Student: How can a nanobody grip a surface where hydrophobic side chains sit among acids and lysines? The target is a transcriptional repressor from an unclassified Candidatus Epulonipiscium, possibly just one domain.

Target: MAYNTKNRQQLLEIIKSQKDRYIAIDEIHAALEKQNIKMSLSTIYRYIDYLQEENLVSQYIDVNDKKSYFRYIGDNPDCKQHLHLKCTQCGITIHLPPDTLNQDNIQDFKIEYNSSIINGICKNCQ

Starting nanobody: QVQLVETGGGLVQPGGSLRLSCTASGFDLIEYLMTWYRQAPGKQRELVAVISTGGGRTNYTDSVRGRFTISRDNTKNMVYLQMNSLKPEDTAVYYCNVHLDSSWGQGTQVTVSS

Predicted complex (target, then binder):
Amino acid sequence: MAYNTKNRQQLLEIIKSQKDRYIAIDEIHAALEKQNIKMSLSTIYRYIDYLQEENLVSQYIDVNDKKSYFRYIGDNPDCKQHLHLKCTQCGITIHLPPDTLNQDNIQDFKIEYNSSIINGICKNCQ
Amino acid sequence: QVQLVETGGGLVQPGGSLRLSCTASGFDLIEYLMTWYRQAPGKQRELVAVISTGGGRTNYTDSVRGRFTISRDNTKNMVYLQMNSLKPEDTAVYYCNVHLDSSWGQGTQVTVSS
């Protein structure tokens, strides 16, 4: 049995509570400490690996700091098939509709939707 | 000073094994996905392997799958590449890097030859 399934469930609930936002490990760690849950960064990352294998969490790697950010996706296949817009200021993520691009290829590149994100600045942060 | 240093390369016969090491200084590896790339003479640098921050998710280019194993030890701030069943086509300079980073170290030469 994995150590402390209640702590793992609390970690998942923290990520779920952010809904449309990608969050950093530091925010997850701080939220767990606020709940008096002591979980090392190594343990948090290992459980995140598990959540990604279960298709419950998606990962975005920021091109500026190269760090990983995470968002709850549950079992929603539509999120896995969409391109995302992410505000680099506040972290809000907007799902582009599937028909926003007229084709699966751009400049002879096949688009990898699950690993692609479009960075920008949302209206509220402009 | 932020630095990644690759070691462990050398000359080995086909079918042999080598273990490459990557040591980070000036920053903690735990926050990053880490990669191994290689570049043979006259070729573009190609991805070899990637490992997640937690170490539990890995992926490999097809030509090395089943022969190479990427691993990490975040407490020692190190990443490894265990290379088994080496072939002449594995001859290259091997580089470790933070995933998506554009800065490269000197790498470590691996030569597989009779």

Tutor: It has to cover nonpolar surface while leaving charged groups water or a partner. All structures and effects here come from models, and none has been checked by experiment. Numbering is sequential along each chain, without an antibody scheme. Each round builds on the parent, the best design so far.

Student: First comes Y32F/L33D/L100N. In CDR1, Tyr32 lies against target Lys66 and Lys67, and Leu33 against target Ile61. CDR3's Leu100 meets Ile61 and Lys66.

Tutor: This is predicted to impair binding. No reliable pose emerges, so new contacts are unknown. Two polar replacements may leave Ile61 poorly covered.

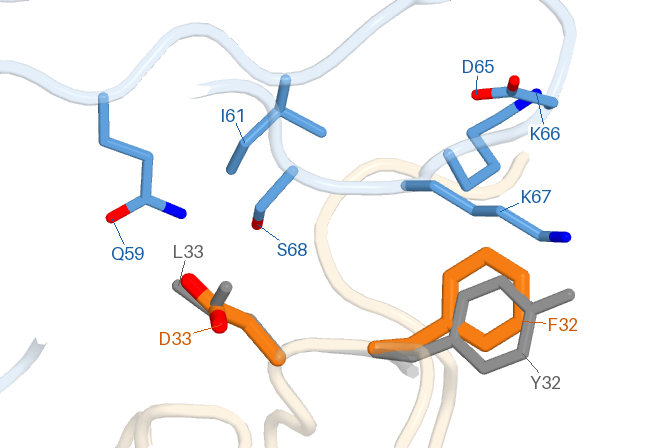
Y32F/L33D near target Ile61, Lys66 and Lys67, with old side chains gray, new ones orange and target residues blue. In every panel, a dashed line is a polar contact in that particular model; the text counts only contacts that most of the models share.

Student: What about Y32F/T53P/G54S? Besides changing that lysine contact, it alters CDR2, where Thr53 rests on target Tyr45 and Gly54 grazes target Tyr45, Arg46 and Asp49.

Tutor: The predicted effect is negative, with placement uncertain. Adding proline and removing glycine could restrict the loop's shape.

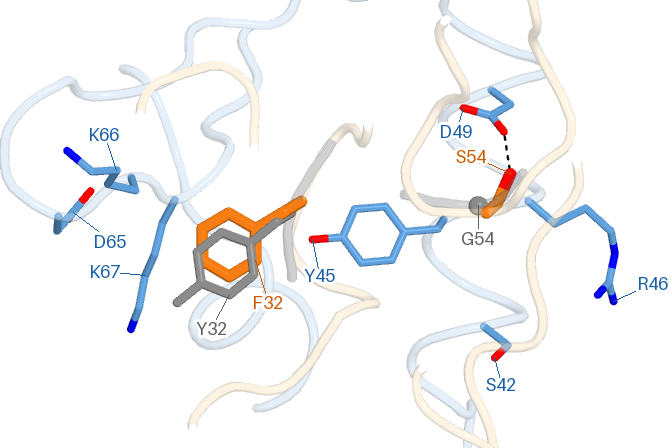
Y32F/G54S beside target Tyr45, Asp49 and Lys66.

Student: Y32F/G54K/R57N revisits two of those positions and replaces binder Arg57, which lies along target Asp49 and Gln52 and forms a salt bridge with target Glu53.

Tutor: It is predicted to impair binding. Asparagine is short and neutral, so probably cannot serve that acidic patch as arginine does.

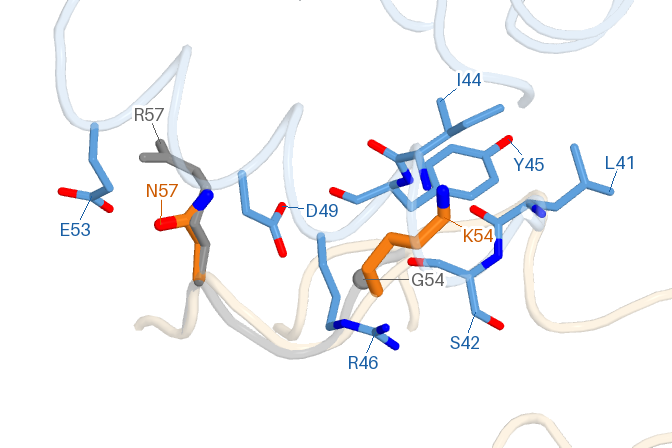
G54K/R57N overlaid on the parent's pose, near target Arg46, Asp49 and Glu53.

Student: L33R/S52G/L100I changes both leucines on target Ile61, plus binder Ser52, which hydrogen-bonds to target Asp49.

Tutor: Here the predicted effect is negative. Glycine has no hydroxyl to offer Asp49, though the other replacements may matter too.

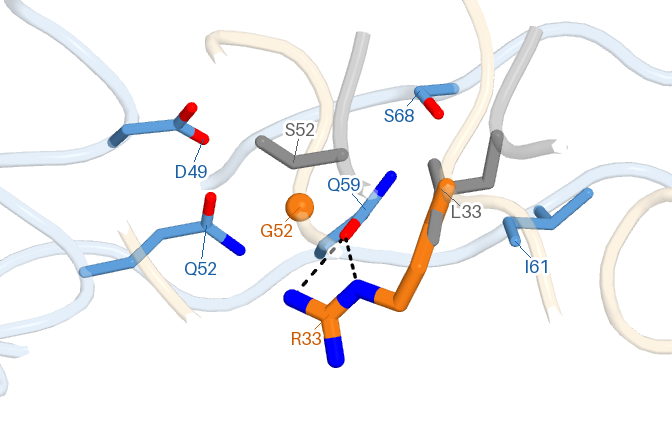
L33R/S52G with target Asp49, Gln59 and Ile61.

Student: And D28E/L33Q/T53P? Binder Asp28 has no steady partner, while Leu33 and Thr53 touch target Ile61 and Tyr45, respectively.

Tutor: The set is predicted to impair binding. Both variants carrying Pro53 fare worse, which suggests backbone strain without isolating it.

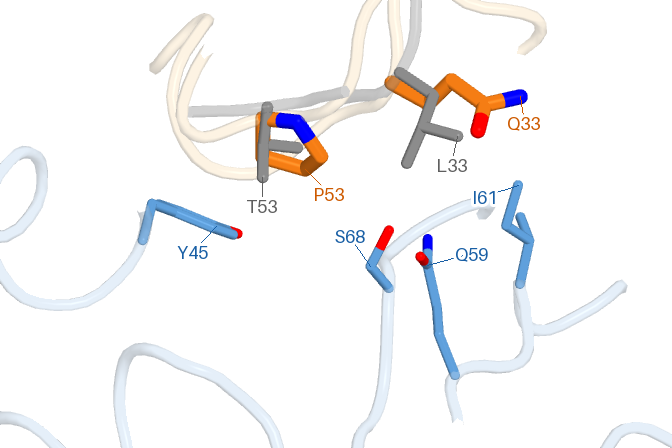
L33Q/T53P near target Tyr45, Gln59 and Ile61.

Student: G56N/L100M alters binder Gly56, whose backbone hydrogen-bonds to target Asp49, and the leucine on target Ile61 and Lys66.

Tutor: Its predicted effect is negative. Perhaps that bond needs a backbone turn that glycine adopts most easily.

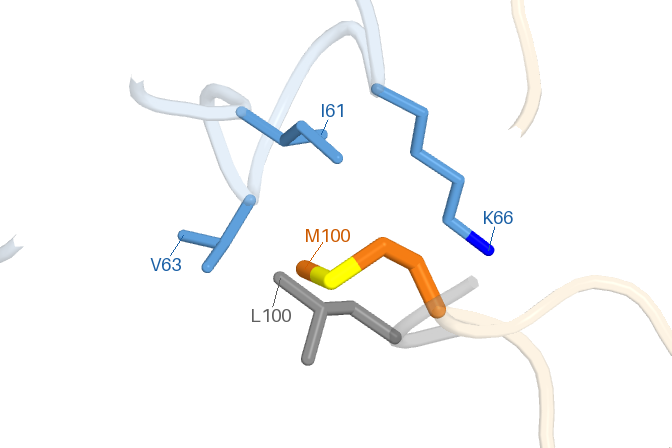
L100M beside target Ile61, Val63 and Lys66.

Student: What if only the two leucines on target Ile61 change, as in L33N/L100T?

Tutor: That is predicted to impair binding. These small polar groups may give up packing without gaining a partner.

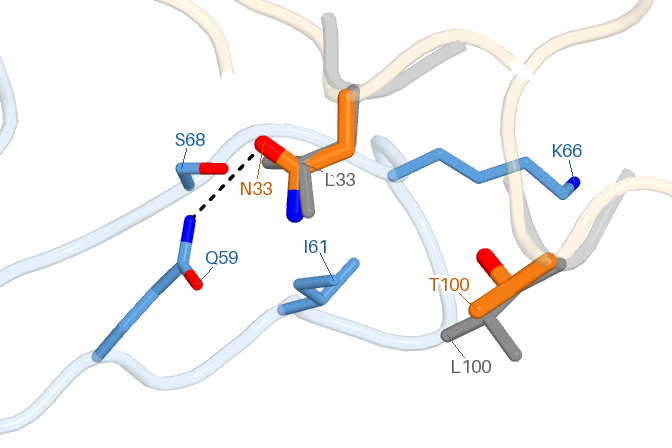
L33N/L100T with target Gln59, Ile61 and Lys66.

Student: Next is I30V/G54H/G55R. Binder Ile30 touches target Leu41, Ser42 and Tyr45, and both glycines skim the helix around target Asp49.

Tutor: The predicted effect is negative. Like every variant so far, it lacks a dependable pose. Bulky side chains might crowd the helix.

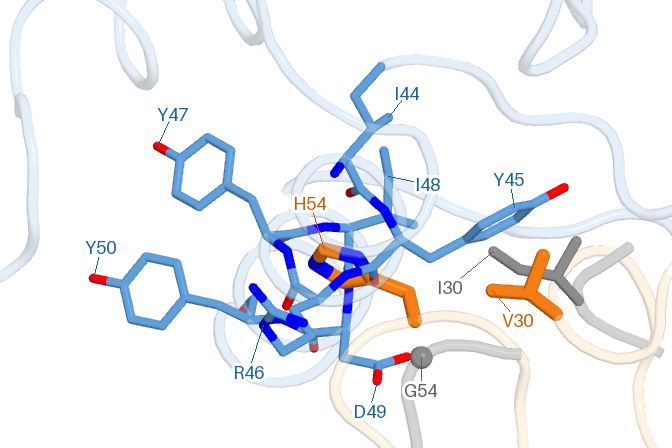
I30V/G54H overlaid on the parent's pose, near target Tyr45, Arg46 and Asp49.

Student: E31Y/L33Q/L100G replaces binder Glu31, salt-bridged to target Lys67, along with both leucines on Ile61.

Tutor: This is predicted to improve binding, and becomes the parent. Tyr31 lies against target Ile25, Asp26, Leu41 and Lys67, hydrogen-bonding to Asp26. Gln33 keeps the Ile61 contact and hydrogen-bonds to target Gln59. Gly100 hardly reaches Lys66, but binder His99 now meets Ile61, while binder Ile30 loses Ser42. Tyrosine and glutamine each combine packing with a polar bond, plausibly outweighing the lost salt bridge. Still, L33Q also appears in a losing round, and credit belongs to the set.

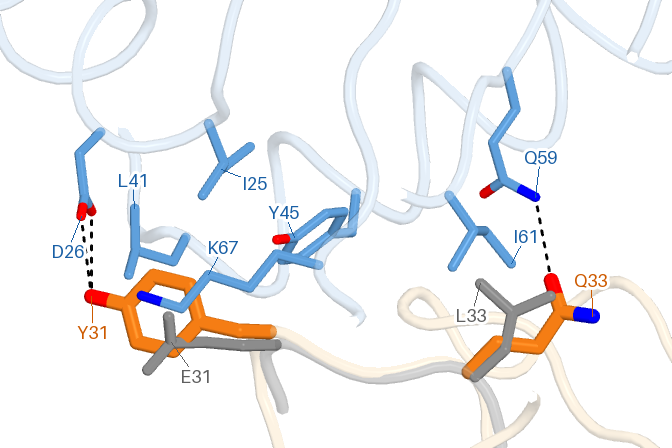
E31Y/L33Q with target Ile25, Asp26, Gln59 and Ile61.

Student: How does Y31N/G56T/D101Y fare? It replaces that tyrosine, the glycine bonded to target Asp49, and binder Asp101, which brushes target Lys66.

Tutor: The predicted effect is strongly negative, with no trustworthy pose. Asparagine probably cannot span the patch the ring covers, and threonine may distort CDR2.

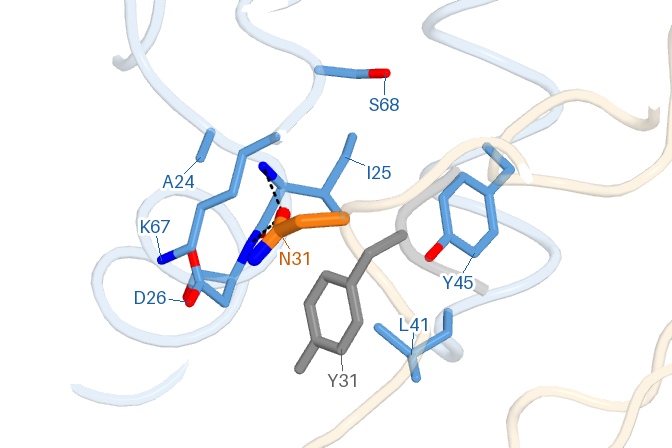
Y31N near target Ile25, Asp26 and Leu41.

Student: Y31D/G54N/G55S changes the same tyrosine and the two glycines skimming target Asp49.

Tutor: It is predicted to impair binding greatly. Besides removing the ring, it could place an acid near target Asp26, inviting repulsion.

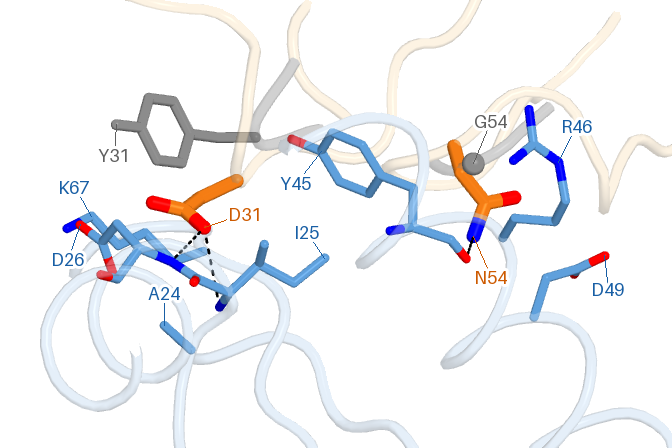
Y31D/G54N beside target Asp26, Tyr45 and Asp49.

Student: And Y31L/R57F/D101G? The old residues bond to target Asp26, pair with Glu53 and brush Lys66, respectively.

Tutor: The predicted effect is large and negative. Leucine and phenylalanine offer nonpolar surface, but neither the hydrogen bond nor the salt bridge, which may explain it.

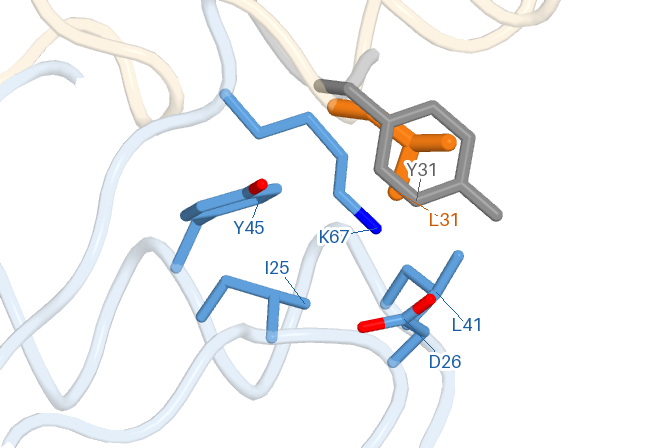
Y31L with target Ile25, Asp26 and Lys67.

Student: I30G/Y32N changes the tyrosine's neighbors, Ile30 on target Leu41 and Tyr45, and Tyr32 on target Lys66 and Lys67.

Tutor: This pair is predicted to impair binding severely. Both replacements likely shed packing. Lysine has a long hydrocarbon stem, which a ring can cover better than asparagine.

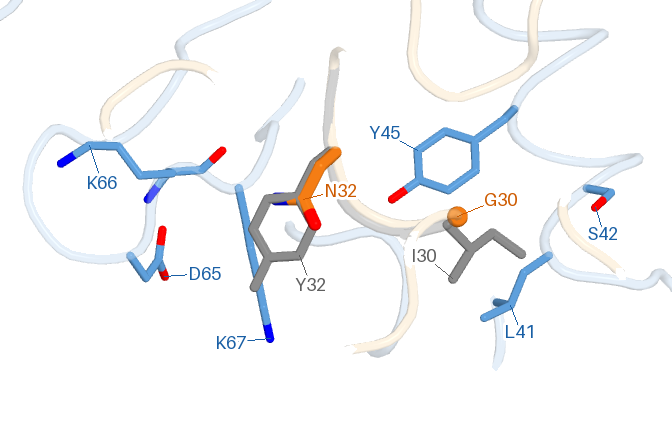
I30G/Y32N overlaid on the parent's pose, near target Leu41, Tyr45 and Lys66.

Student: I30V/H99Y alters that same isoleucine and the histidine on target Ile61.

Tutor: The predicted effect is positive, and both carry forward. Val30 touches target Leu41, Ser42 and Tyr45, Tyr99 rests on Ile61, and the binder's framework Asn74 gains a hydrogen bond to Ser42. Valine may allow a closer approach, or tyrosine may cover Ile61 better. Neither is isolated, and I30V also occurs in an earlier losing set.

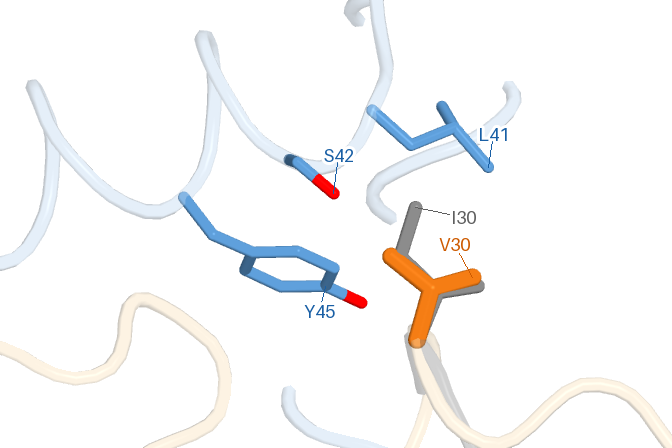
I30V beside target Leu41, Ser42 and Tyr45.

Student: What of D28E/T53S/V98I? Binder Asp28 still lacks a steady contact, Thr53 meets target Tyr45, and Val98 meets target Lys66.

Tutor: Together they are predicted to improve binding, giving a new parent. Ser53 and Ile98 keep the same partners, and Glu28 gains none. The contacts do not explain the gain.

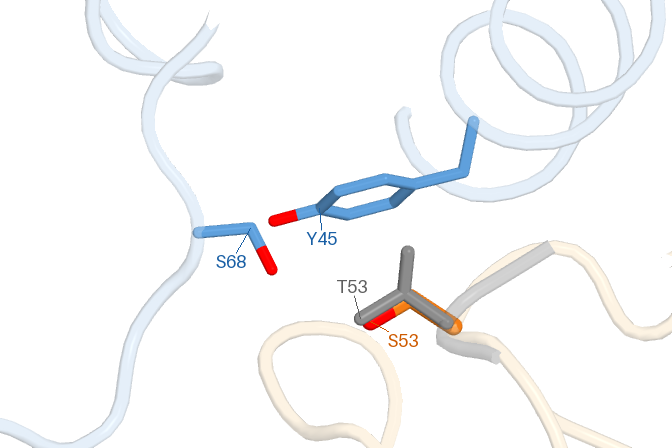
T53S with target Tyr45 and Ser68.

Student: Y31R/Y32W/Y99T replaces three binder tyrosines, which sit on the target's Asp26 patch, lysine pair and Ile61, respectively.

Tutor: The predicted effect is sharply negative, and the pose is unresolved. Arginine might be repelled by Lys67, tryptophan might be too large, and threonine may cover too little.

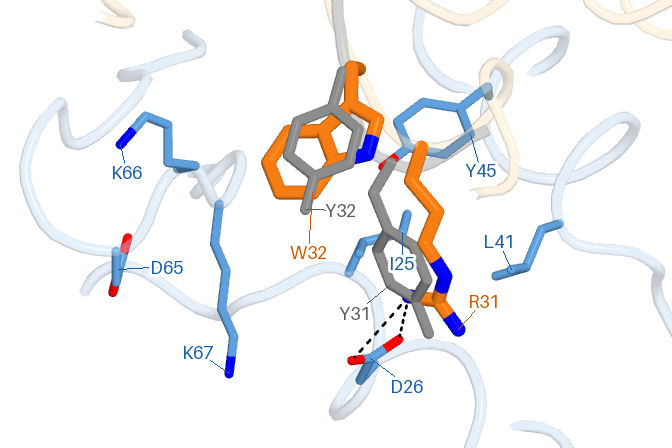
Y31R/Y32W near target Asp26, Lys66 and Lys67.

Student: Y32G/G54S/G56L removes the ring on the target lysines, the glycine grazing the helix around Tyr45, and the glycine bonded to Asp49.

Tutor: It is predicted to impair binding greatly, again without a reliable pose. Lost packing and a less accommodating CDR2 are both plausible causes.

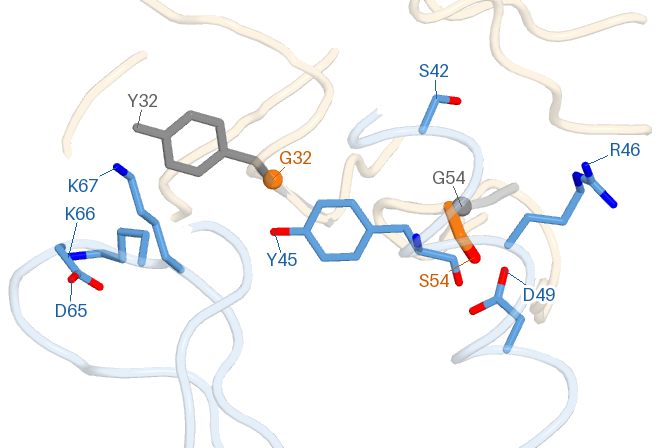
Y32G/G54S overlaid on the parent's pose, near target Tyr45, Asp49 and Lys67.

Student: Which design comes out best?

Tutor: The one carrying D28E/I30V/E31Y/L33Q/T53S/V98I/H99Y/L100G. It is predicted to bind far better than the start, with a confidently modelled interface.

Final nanobody: QVQLVETGGGLVQPGGSLRLSCTASGFELVYYQMTWYRQAPGKQRELVAVISSGGGRTNYTDSVRGRFTISRDNTKNMVYLQMNSLKPEDTAVYYCNIYGDSSWGQGTQVTVSS

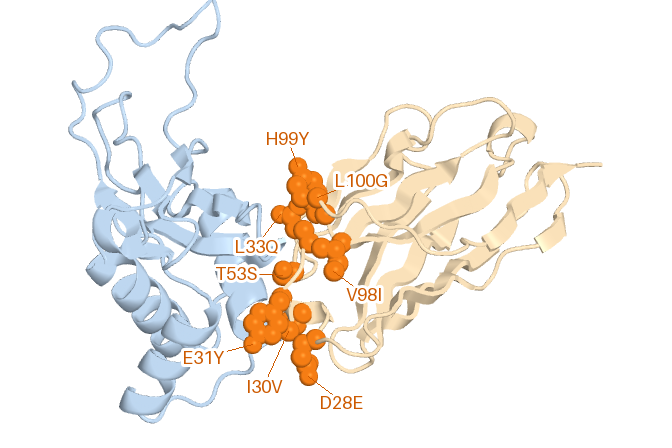
The final complex, with the target pale blue, the binder pale orange and side chains that differ from the start as orange spheres.

Student: What does this target want from a binder?

Tutor: In CDR1, the predictions favor a compact hydrophobic residue at 30 against target Leu41 and Tyr45, and tyrosine at 31 to cover target Ile25 and Leu41 while bonding to Asp26. Tyrosine at 32 lies along the target lysines, and glutamine at 33 reaches target Gln59. In CDR3, they favor an aliphatic residue at 98 on target Lys66 and a ring at 99 on target Ile61.

In CDR2, they favor serines at 52 and 53 and glycines from 54 to 56, fitting closely around target Tyr45 and Asp49, with arginine at 57 for target Glu53. Because replacements always come in groups, these preferences are inferences. The predictions argue against proline or added bulk in that small-residue stretch, losing Arg57's charge, and giving up the tyrosines at 31 and 32.